# Antibody Fv variants against a DUF1127 domain-containing protein

The target was a DUF1127 domain-containing protein from unclassified Alphaproteobacteria.

Target sequence: MSIATRIAHEIPSALAVAKEVMASVSGFFSAFSRANSAAHAYDRLNHLSDAQLAARGLSREMLGEYISDMYLTD

Starting Fv: VH: EVQLVESGGGLVQPGGSLRLSCAASGFIVRRRGIHWVRQAPGKGLEWVAYIYARAGTTSYADSVKGRFTISADTSKNTAYLQMNSLRAEDTAVYYCAREDGYLDYDDDGEVVPVLEYWGQGTLVTVSS VL: DIQMTQSPSSLSASVGDRVTITCRASQSIGSDLAWYQQKPGKAPKLLIYSASTLQSGVPSRFSGSRSGTDFTLTISSLQPEDFATYYCQQSFIVPYTFGQGTKVEIK

This is the structural model for those sequences.
């Protein structure tokens, strides 16, 4: 049994590999997009005064967890 | 997959108390804002209360302040609305809803809390 | 508290009509306004958030717009399944008040 034959049997088909790569890439860009949105959301809320946050039903202490829970979880 | 189920409604006399439950599945209650919204028979929607349990943050409508308390039990993945000193005007279908945030990608992008997932509602009747 | 005033309180229209519902905030709320549809015996359903952004799965005949503190929900071509009551809600400051609702009836 040649080394080339053993390697070919252990490599997934090009279509299956392409599907896995595209799924991984799509998942990465979705996660990156959500992370970018979370950073912008945090920045905008963190620039508000404590009084402005309270009026919105928020507190500065909650912002990191709140944005993370809302944008960075599935 | 995301599901909210209210329970605990019923008939109660004025001045009485009830505790409503909002059992959640498909997400962790502690990590989301949970709202209560009520609707009197034949009337519109009225926002009642909000909790973000992870930070212990709560807010109430003026009509229920001092009488209603919103809480959450992380171990049961359930939010609660304790209603005391009930009045006839508290008669309503009570919904719980999960807050979701959306970002507008325009220049004024902002966290916009909205109520995307709702339970079926539970009826509270306050009658003498 | 921010008062949300909806108009009209009810309307009757025919299938295919363009329907417009307005909601006025008593003070500036930016674009922190959502529109909900509620059918009898059901929980409300989110249609539009941020004044004009269509929620996923909502037909494109629904649209929202803002002019200052005036907000508009438009149904470009009314369908039989659009018979419902519509509510606006502001989410700018607590308490997160709803409008009084607009009942849309099909002639």
């Amino acid at each position: 049994m040649s080394i080339a034959t053993r390697i070919a049997h252990e490599i997934p088909s090009a279509l299956a590999v392409a599907k896995e790569v595209m799924a991984s890439v799509s998942g990465f860009f979705s996660a990156f997009s959500r992370a970018n949105s979370a950073a912008h959301a945090y920045d905008r809320l963190n620039h508000l005064s404590d009084a402005q946050l309270a009026a919105r039903g928020l507190s500065r202490e909650m912002l990191g967890e709140y944005i993370s829970d809302m944008y960075l979880t599935d | 997959e995301v599901q909210l189920v209210e329970s605990g409604g019923g008939l109660v006399q004025p001045g009485g108390s009830l505790r409503l439950s909002c059992a959640a599945s498909g997400f962790i209650v502690r990590r989301r804002g949970i709202h209560w919204v009520r609707q009197a028979p034949g009337k519109g929607l009225e926002w009642v209360a909000y909790i973000y349990a992870r930070a212990g943050t709560t807010s109430y409508a003026d009509s229920v302040k001092g009488r209603f308390t919103i809480s959450a039990d992380t171990s049961k993945n359930t939010a609660y609305l304790q209603m005391n000193s009930l009045r006839a005007e508290d008669t309503a279908v009570y919904y719980c809803a999960r807050e979701d945030g959306y970002l507008d990608y325009d220049d004024d992008g902002e966290v916009v809390p909205v109520l995307e997932y709702w339970g079926q509602g539970t009826l509270v009747t306050v009658s003498s | 508290d921010i008062q949300m005033t909806q108009s009209p309180s009810s309307l009757s229209a025919s299938v295919g009509d363009r329907v417009t519902i307005t909601c006025r905030a008593s003070q500036s709320i930016g674009s922190d306004l959502a529109w909900y549809q509620q059918k009898p015996g059901k929980a409300p359903k989110l249609l539009i958030y941020s004044a004009s952004t269509l929620q996923s799965g909502v037909p494109s005949r629904f649209s929202g717009s803002r002019s200052g503190t005036d907000f508009t929900l438009t149904i470009s071509s009314l369908q039989p399944e659009d018979f419902a009551t519509y509510y606006c809600q502001q989410s700018f400051i607590v308490p997160y008040t709803f409008g009084q609702g607009t009942k849309v009836e099909i002639k």

All complexes were modelled, and all binding outcomes were predicted from them rather than measured.

## Around target Met70 and Arg56

The first variant carried valine in place of H:Gly101 and phenylalanine in place of L:Asp32 (H: and L: mark the binder's sequentially numbered heavy and light chains; target residues are unprefixed). Its predicted binding was stronger than the starting design's. Both original residues had only grazed the target, whereas valine packed against Tyr66 and Met70 and phenylalanine against Arg56. The added packing probably helped, and this became the current lead.

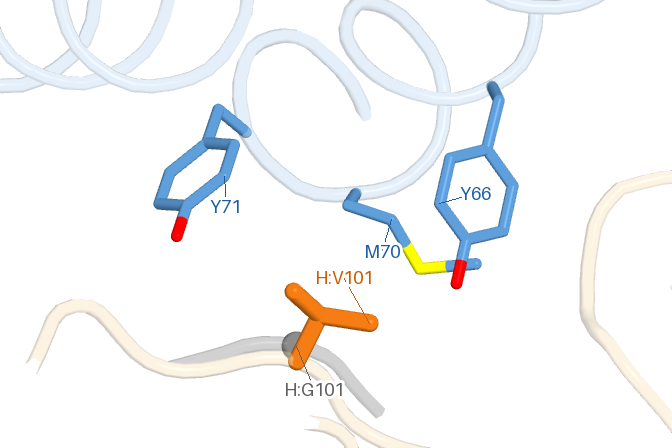
Valine (orange) in place of H:Gly101 (gray), with target Tyr66, Met70 and Tyr71 (blue). These views use one predicted model apiece and draw its polar contacts as dashes; the text counts only contacts that most of the models share.

With tyrosine in place of H:Arg31, lysine in place of H:Arg32 and histidine in place of H:Ala55, the modelled grip was about as tight as before. Tyrosine kept the Asp69 contact and histidine added Glu61, but lysine gave up Met70 packing and an Asp74 salt bridge. The swaps were not retained.

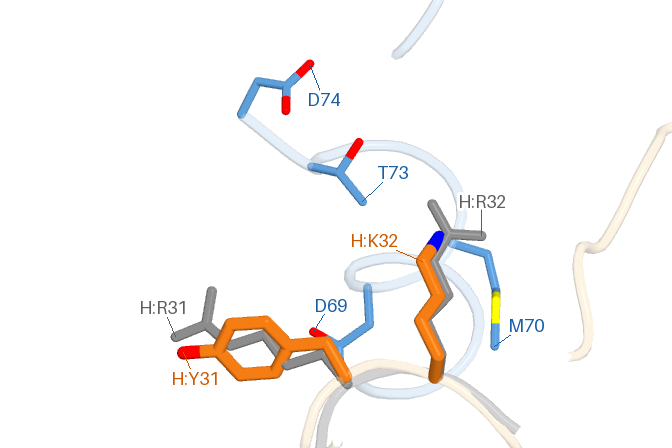
Lysine and tyrosine in place of H:Arg32 and H:Arg31, near Asp69, Met70 and Asp74.

The binder carrying valine in place of H:Gly33, serine in place of H:Thr57 and aspartate in place of H:Glu110 gained predicted affinity and became the current lead. Valine rested against Met70, while the shorter acid packed against Arg44 and kept salt bridges to Arg44 and Arg56. These contacts may have outweighed losses that included the threonine's packing with Met62.

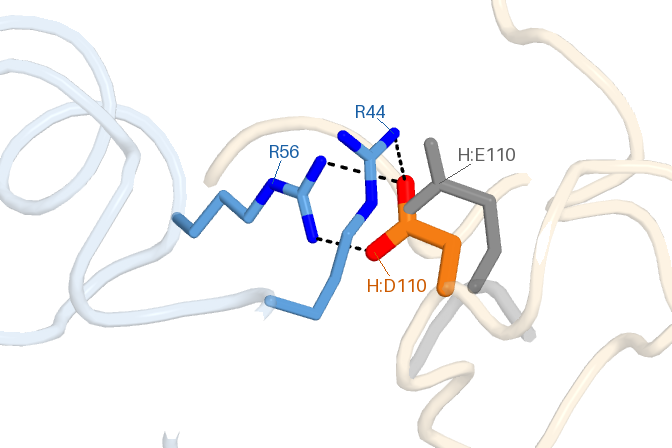
Aspartate in place of H:Glu110, with Arg44 and Arg56.

## The target's Glu65–Tyr71 helical stretch

Tryptophan in place of H:Tyr52, glutamate in place of H:Arg54 and phenylalanine in place of H:Leu103 were tried; computed binding dropped sharply. Tryptophan still packed but lost the tyrosine's hydrogen bonds to Asp69 and the Glu65 and Tyr66 backbone, a plausible cause. Glutamate forfeited the Asp69 salt bridge and approached the like-charged Glu65, while phenylalanine lost contact with Ser37.

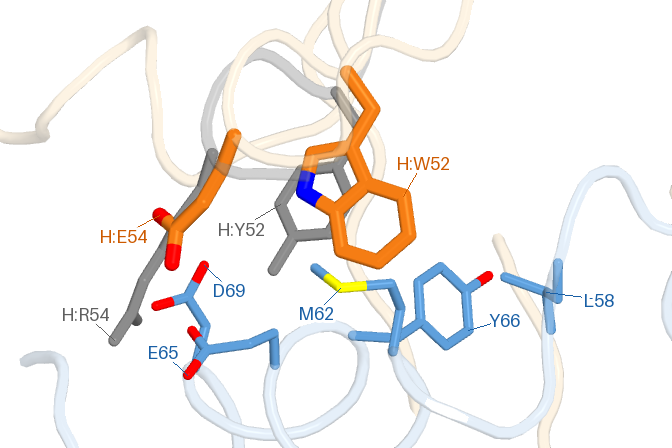
Tryptophan and glutamate in place of H:Tyr52 and H:Arg54, near Glu65, Tyr66 and Asp69.

A variant with isoleucine in place of H:Val33, aspartate in place of H:Arg54 and asparagine in place of L:Val94 seemed, in the model, to bind about as strongly as the current lead, which stood. Asparagine preserved a backbone hydrogen bond with Ala55. Isoleucine only brushed Met70 and aspartate sat near the acidic Glu65 and Asp69, so the contacts did not explain the tolerance.

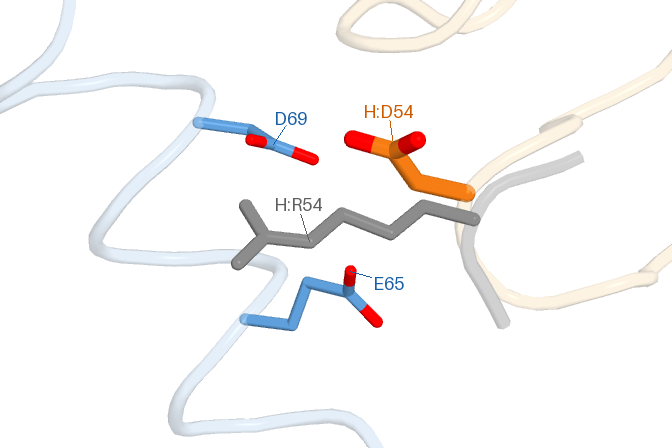
Aspartate in place of H:Arg54, with Glu65 and Asp69.

With methionine in place of H:Arg32, leucine in place of H:Glu99 and tyrosine in place of L:Phe92, the Fv was predicted to bind far less tightly. No reliable pose emerged. Leucine could not reproduce the glutamate's hydrogen bond to Tyr66, though changes at the Met70 and Arg56 contacts might also have mattered.

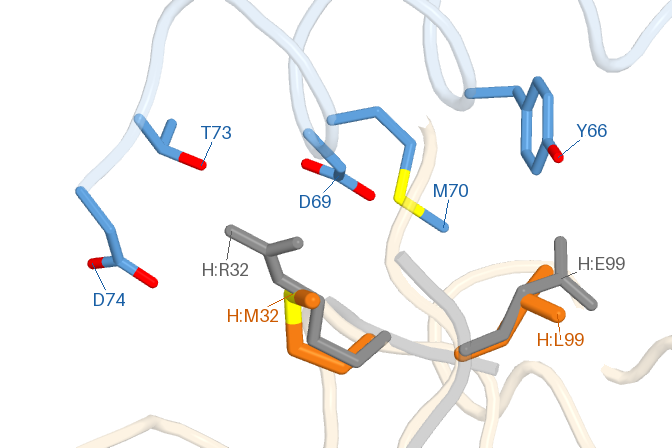
Methionine and leucine in place of H:Arg32 and H:Glu99, overlaid on the earlier pose near Tyr66 and Met70.

For asparagine in place of H:Gly26, glutamine in place of H:Arg54 and serine in place of H:Leu103, predicted binding was stronger than the current lead's. Serine exchanged packing against Ser37, His40 and Ala41 for a hydrogen bond to Tyr71, and H:Tyr105 gained one to Ser37, suggesting that a small polar residue suited this spot. Glutamine stayed against Glu65 without the Asp69 salt bridge, and asparagine skimmed Asp74. All three swaps were carried forward.

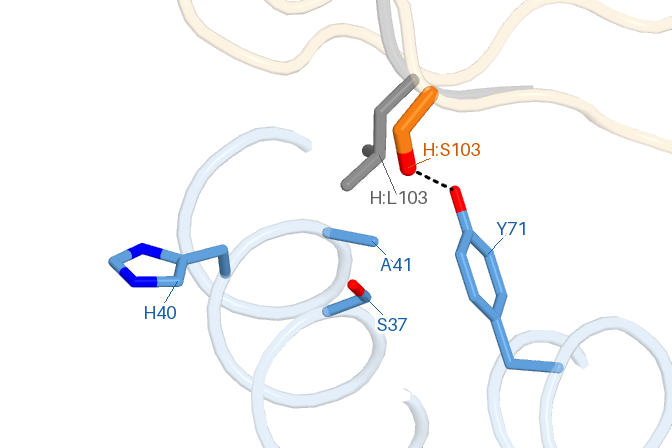
Serine in place of H:Leu103, with Ser37, His40, Ala41 and Tyr71.

With phenylalanine in place of H:Tyr52 and serine in place of H:Asp108, the computed grip was much looser, and the pose was uncertain. The aspartate had scarcely reached Arg44, so removal of the tyrosine's hydrogen-bonding hydroxyl was the likelier cause.

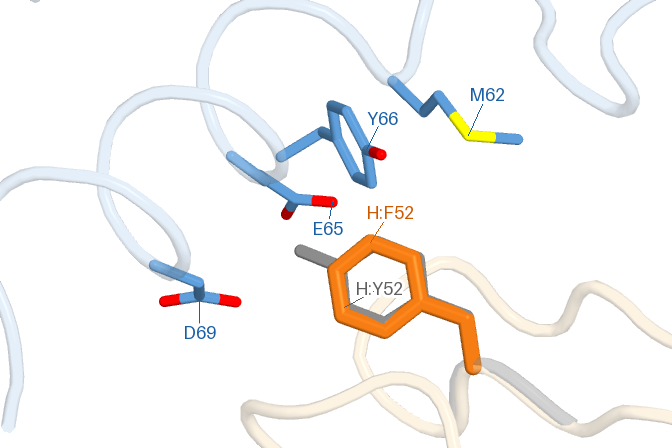
Phenylalanine in place of H:Tyr52, overlaid on the earlier pose near Glu65, Tyr66 and Asp69.

The binder carrying serine in place of H:Arg32, tyrosine in place of H:Val101 and aspartate in place of L:Phe32 showed a large loss of predicted affinity. It could not be placed reliably. Tyrosine may have crowded Met70 and Tyr71, while the other swaps removed side chains that had engaged Thr73 and Arg56.

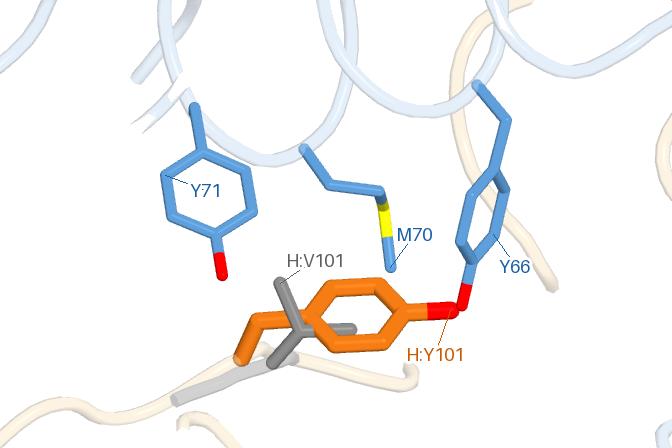
Tyrosine in place of H:Val101, overlaid on the earlier pose near Tyr66, Met70 and Tyr71.

Phenylalanine in place of both H:Tyr50 and H:Tyr52 was tried with glutamine in place of H:Asp108; modelled binding fell steeply. Both rings packed against the target, but H:Phe50 lacked the hydrogen bond to the Gly57 backbone, and H:Phe52 those to Glu65, Tyr66 and Asp69. Glutamine remained peripheral, suggesting that aromatic packing could not replace the hydroxyls.

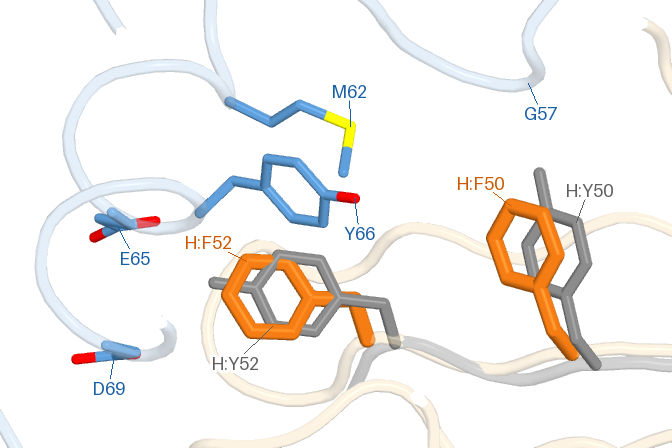
Phenylalanine in place of H:Tyr50 and H:Tyr52, near Gly57, Glu65, Tyr66 and Asp69.

## Around target Asp69 and Thr73

A variant with lysine in place of H:Arg32 and tryptophan in place of L:Tyr96 was predicted to bind about as strongly as the current lead and was set aside. Lysine maintained the hydrogen bonds to Thr73 and added one to the Asp69 backbone. Neither light-chain ring made steady contact.

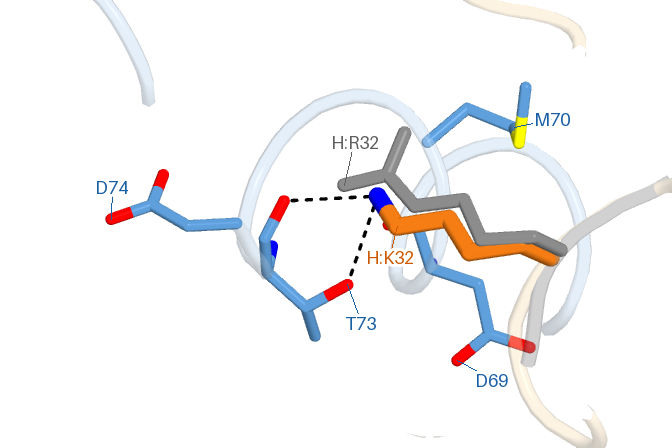
Lysine in place of H:Arg32, with Asp69, Met70 and Thr73.

With asparagine in place of H:Arg31, arginine in place of H:Asp107 and valine in place of L:Ile93, the modelled Fv appeared to bind about as tightly, leaving the current lead unchanged. Asparagine touched Asp69 without a salt bridge, and valine still met Ala55. New hydrogen bonds, from the H:Arg107 backbone to Arg44 and from H:Gln54 to Asp69, may have compensated.

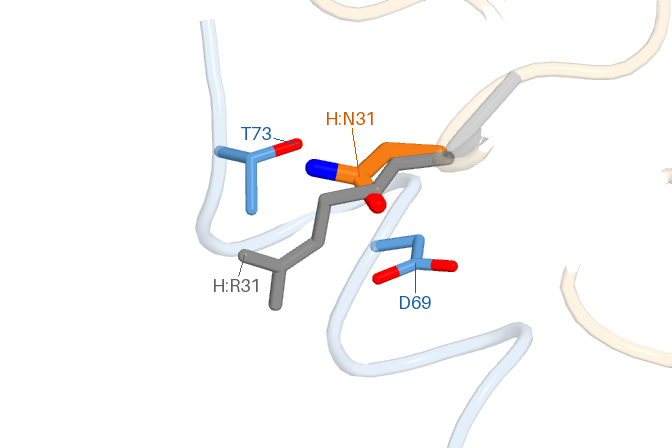
Asparagine in place of H:Arg31, with Asp69 and Thr73.

For methionine in place of H:Tyr52, alanine in place of H:Val101 and threonine in place of H:Val111, predicted binding was far weaker, with no dependable pose. Methionine lacked the tyrosine's ring and hydroxyl, alanine offered Met70 and Tyr71 less surface, and threonine added polarity where valine had met Ala41 and Leu45. Any of these could have contributed.

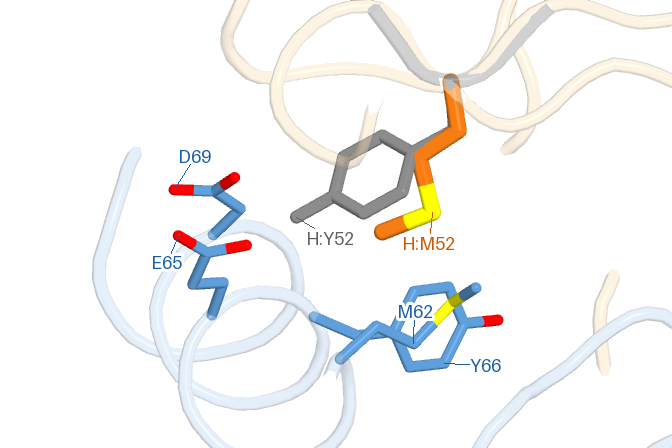
Methionine in place of H:Tyr52, overlaid on the earlier pose near Met62, Tyr66 and Asp69.

## The binder's CDR3 loops and their neighbours

With tryptophan in place of each of H:Asp110, L:Phe32 and L:Phe92, the predicted grip was much looser. The light-chain rings still lay against Arg56, and H:Trp110 against Arg44. The salt bridges to both arginines disappeared, however, suggesting that this basic patch needed a countercharge.

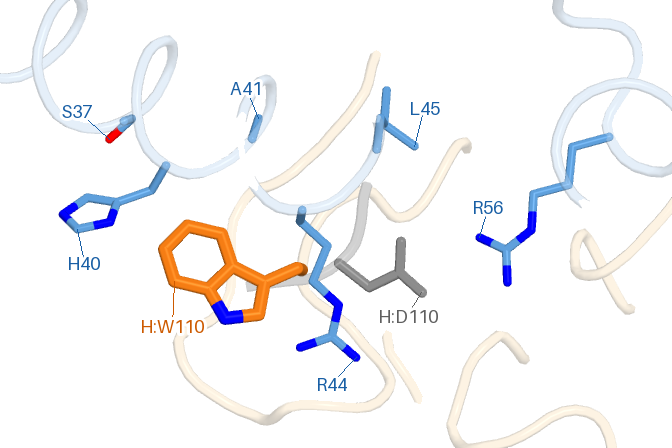
Tryptophan in place of H:Asp110, near Arg44, Leu45 and Arg56.

The binder carrying asparagine in place of H:Gln54, phenylalanine in place of H:Glu99 and glutamate in place of L:Phe92 showed a large loss of computed affinity. Its pose was unresolved. Losing the H:Glu99 hydrogen bond to Tyr66 or the ring against Arg56 was a plausible cause, though the shorter amide might also have disturbed packing with Glu65.

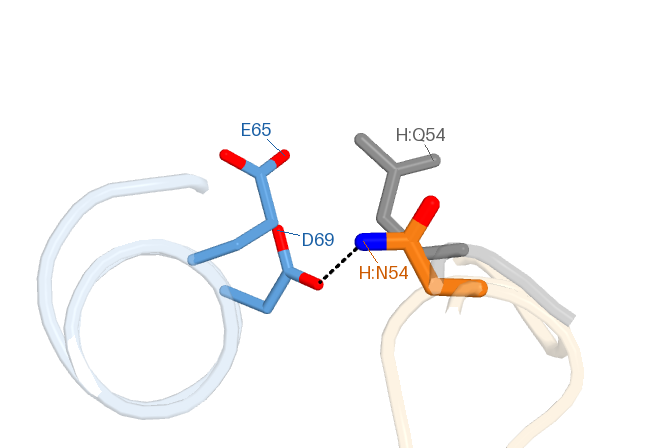
Asparagine in place of H:Gln54, with Glu65 and Asp69.

Leucine in place of H:Ser103, isoleucine in place of H:Val111 and tyrosine in place of L:Phe92 were tried; binding dropped in the model. Isoleucine and tyrosine kept their predecessors' partners. Leucine packed against Ser37 and His40 but lost the Tyr71 hydrogen bond, and those from H:Tyr105 to Ser37 and H:Arg32 to Thr73 also vanished, possibly explaining the decline.

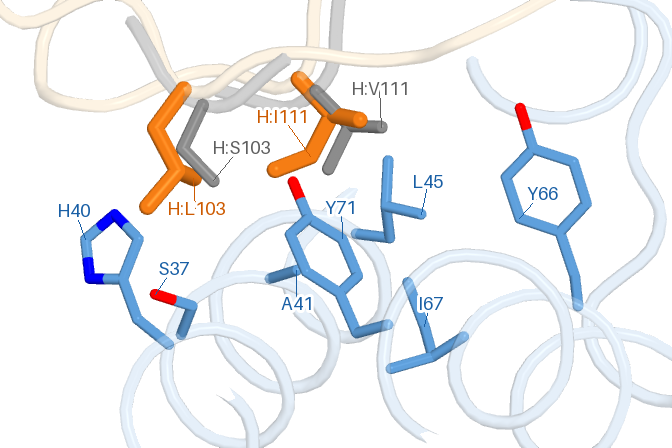
Isoleucine and leucine in place of H:Val111 and H:Ser103, near Ser37, Ala41, Leu45 and Tyr71.

A variant with lysine in place of H:Arg32, asparagine in place of H:Asp100 and isoleucine in place of L:Val94 was expected to bind about as strongly as the current lead and was not adopted. Lysine preserved the Met70 and Thr73 contacts, and isoleucine the backbone bond with Ala55. Asparagine gave up only a marginal touch on Met70.

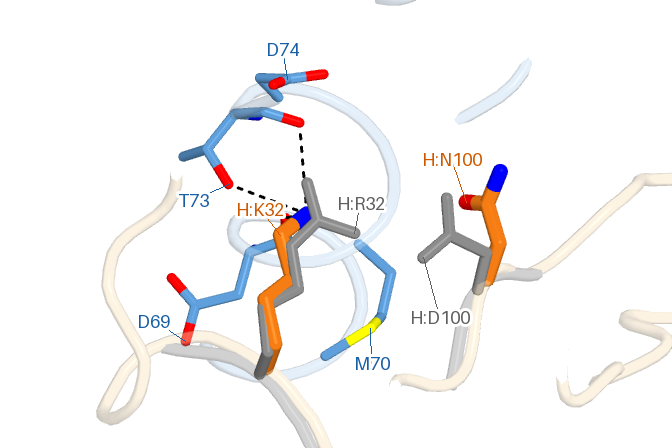
Lysine and asparagine in place of H:Arg32 and H:Asp100, near Asp69, Met70 and Thr73.

## The whole interface

The best design was the seventh variant, which had accumulated H:Asn26, H:Val33, H:Gln54, H:Ser57, H:Val101, H:Ser103, H:Asp110 and L:Phe32. It was predicted to bind far more strongly than the starting Fv, through a confidently modelled interface.

Final Fv: VH: EVQLVESGGGLVQPGGSLRLSCAASNFIVRRRVIHWVRQAPGKGLEWVAYIYAQAGSTSYADSVKGRFTISADTSKNTAYLQMNSLRAEDTAVYYCAREDVYSDYDDDGDVVPVLEYWGQGTLVTVSS VL: DIQMTQSPSSLSASVGDRVTITCRASQSIGSFLAWYQQKPGKAPKLLIYSASTLQSGVPSRFSGSRSGTDFTLTISSLQPEDFATYYCQQSFIVPYTFGQGTKVEIK

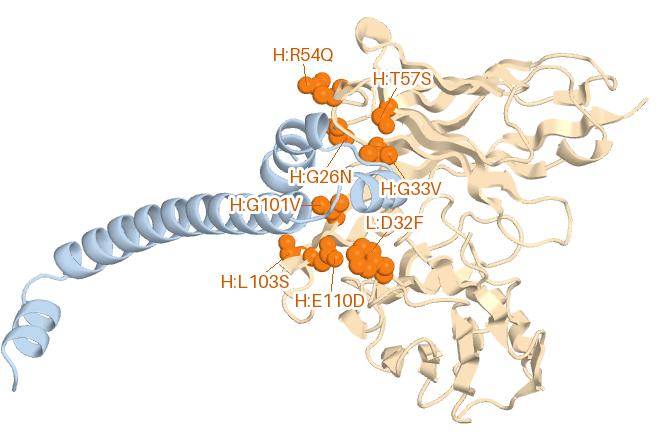
The final complex, with the target pale blue, the binder pale orange and the changed side chains as orange spheres.

Because swaps came in groups, the role of each position remained an inference. Along the target's Met62–Tyr71 stretch, the predictions favored hydrogen bonding by H:Tyr52, H:Glu99 and the small H:Ser103, with compact hydrophobic residues, H:Val33 and H:Val101, against Met70. Around Arg44 and Arg56, they favored an acid, H:Asp110, and the aromatic L:Phe32 and L:Phe92, with H:Val111 against Ala41 and Leu45 and H:Tyr50 bonded to Gly57. H:Arg31 and L:Val94 tolerated varied replacements, and H:Arg32 accepted lysine. The predictions argued against removing the hydroxyls of H:Tyr50 and H:Tyr52, putting hydrophobic residues in place of H:Glu99 or H:Asp110, resizing H:Val101, or restoring bulk at H:Ser103.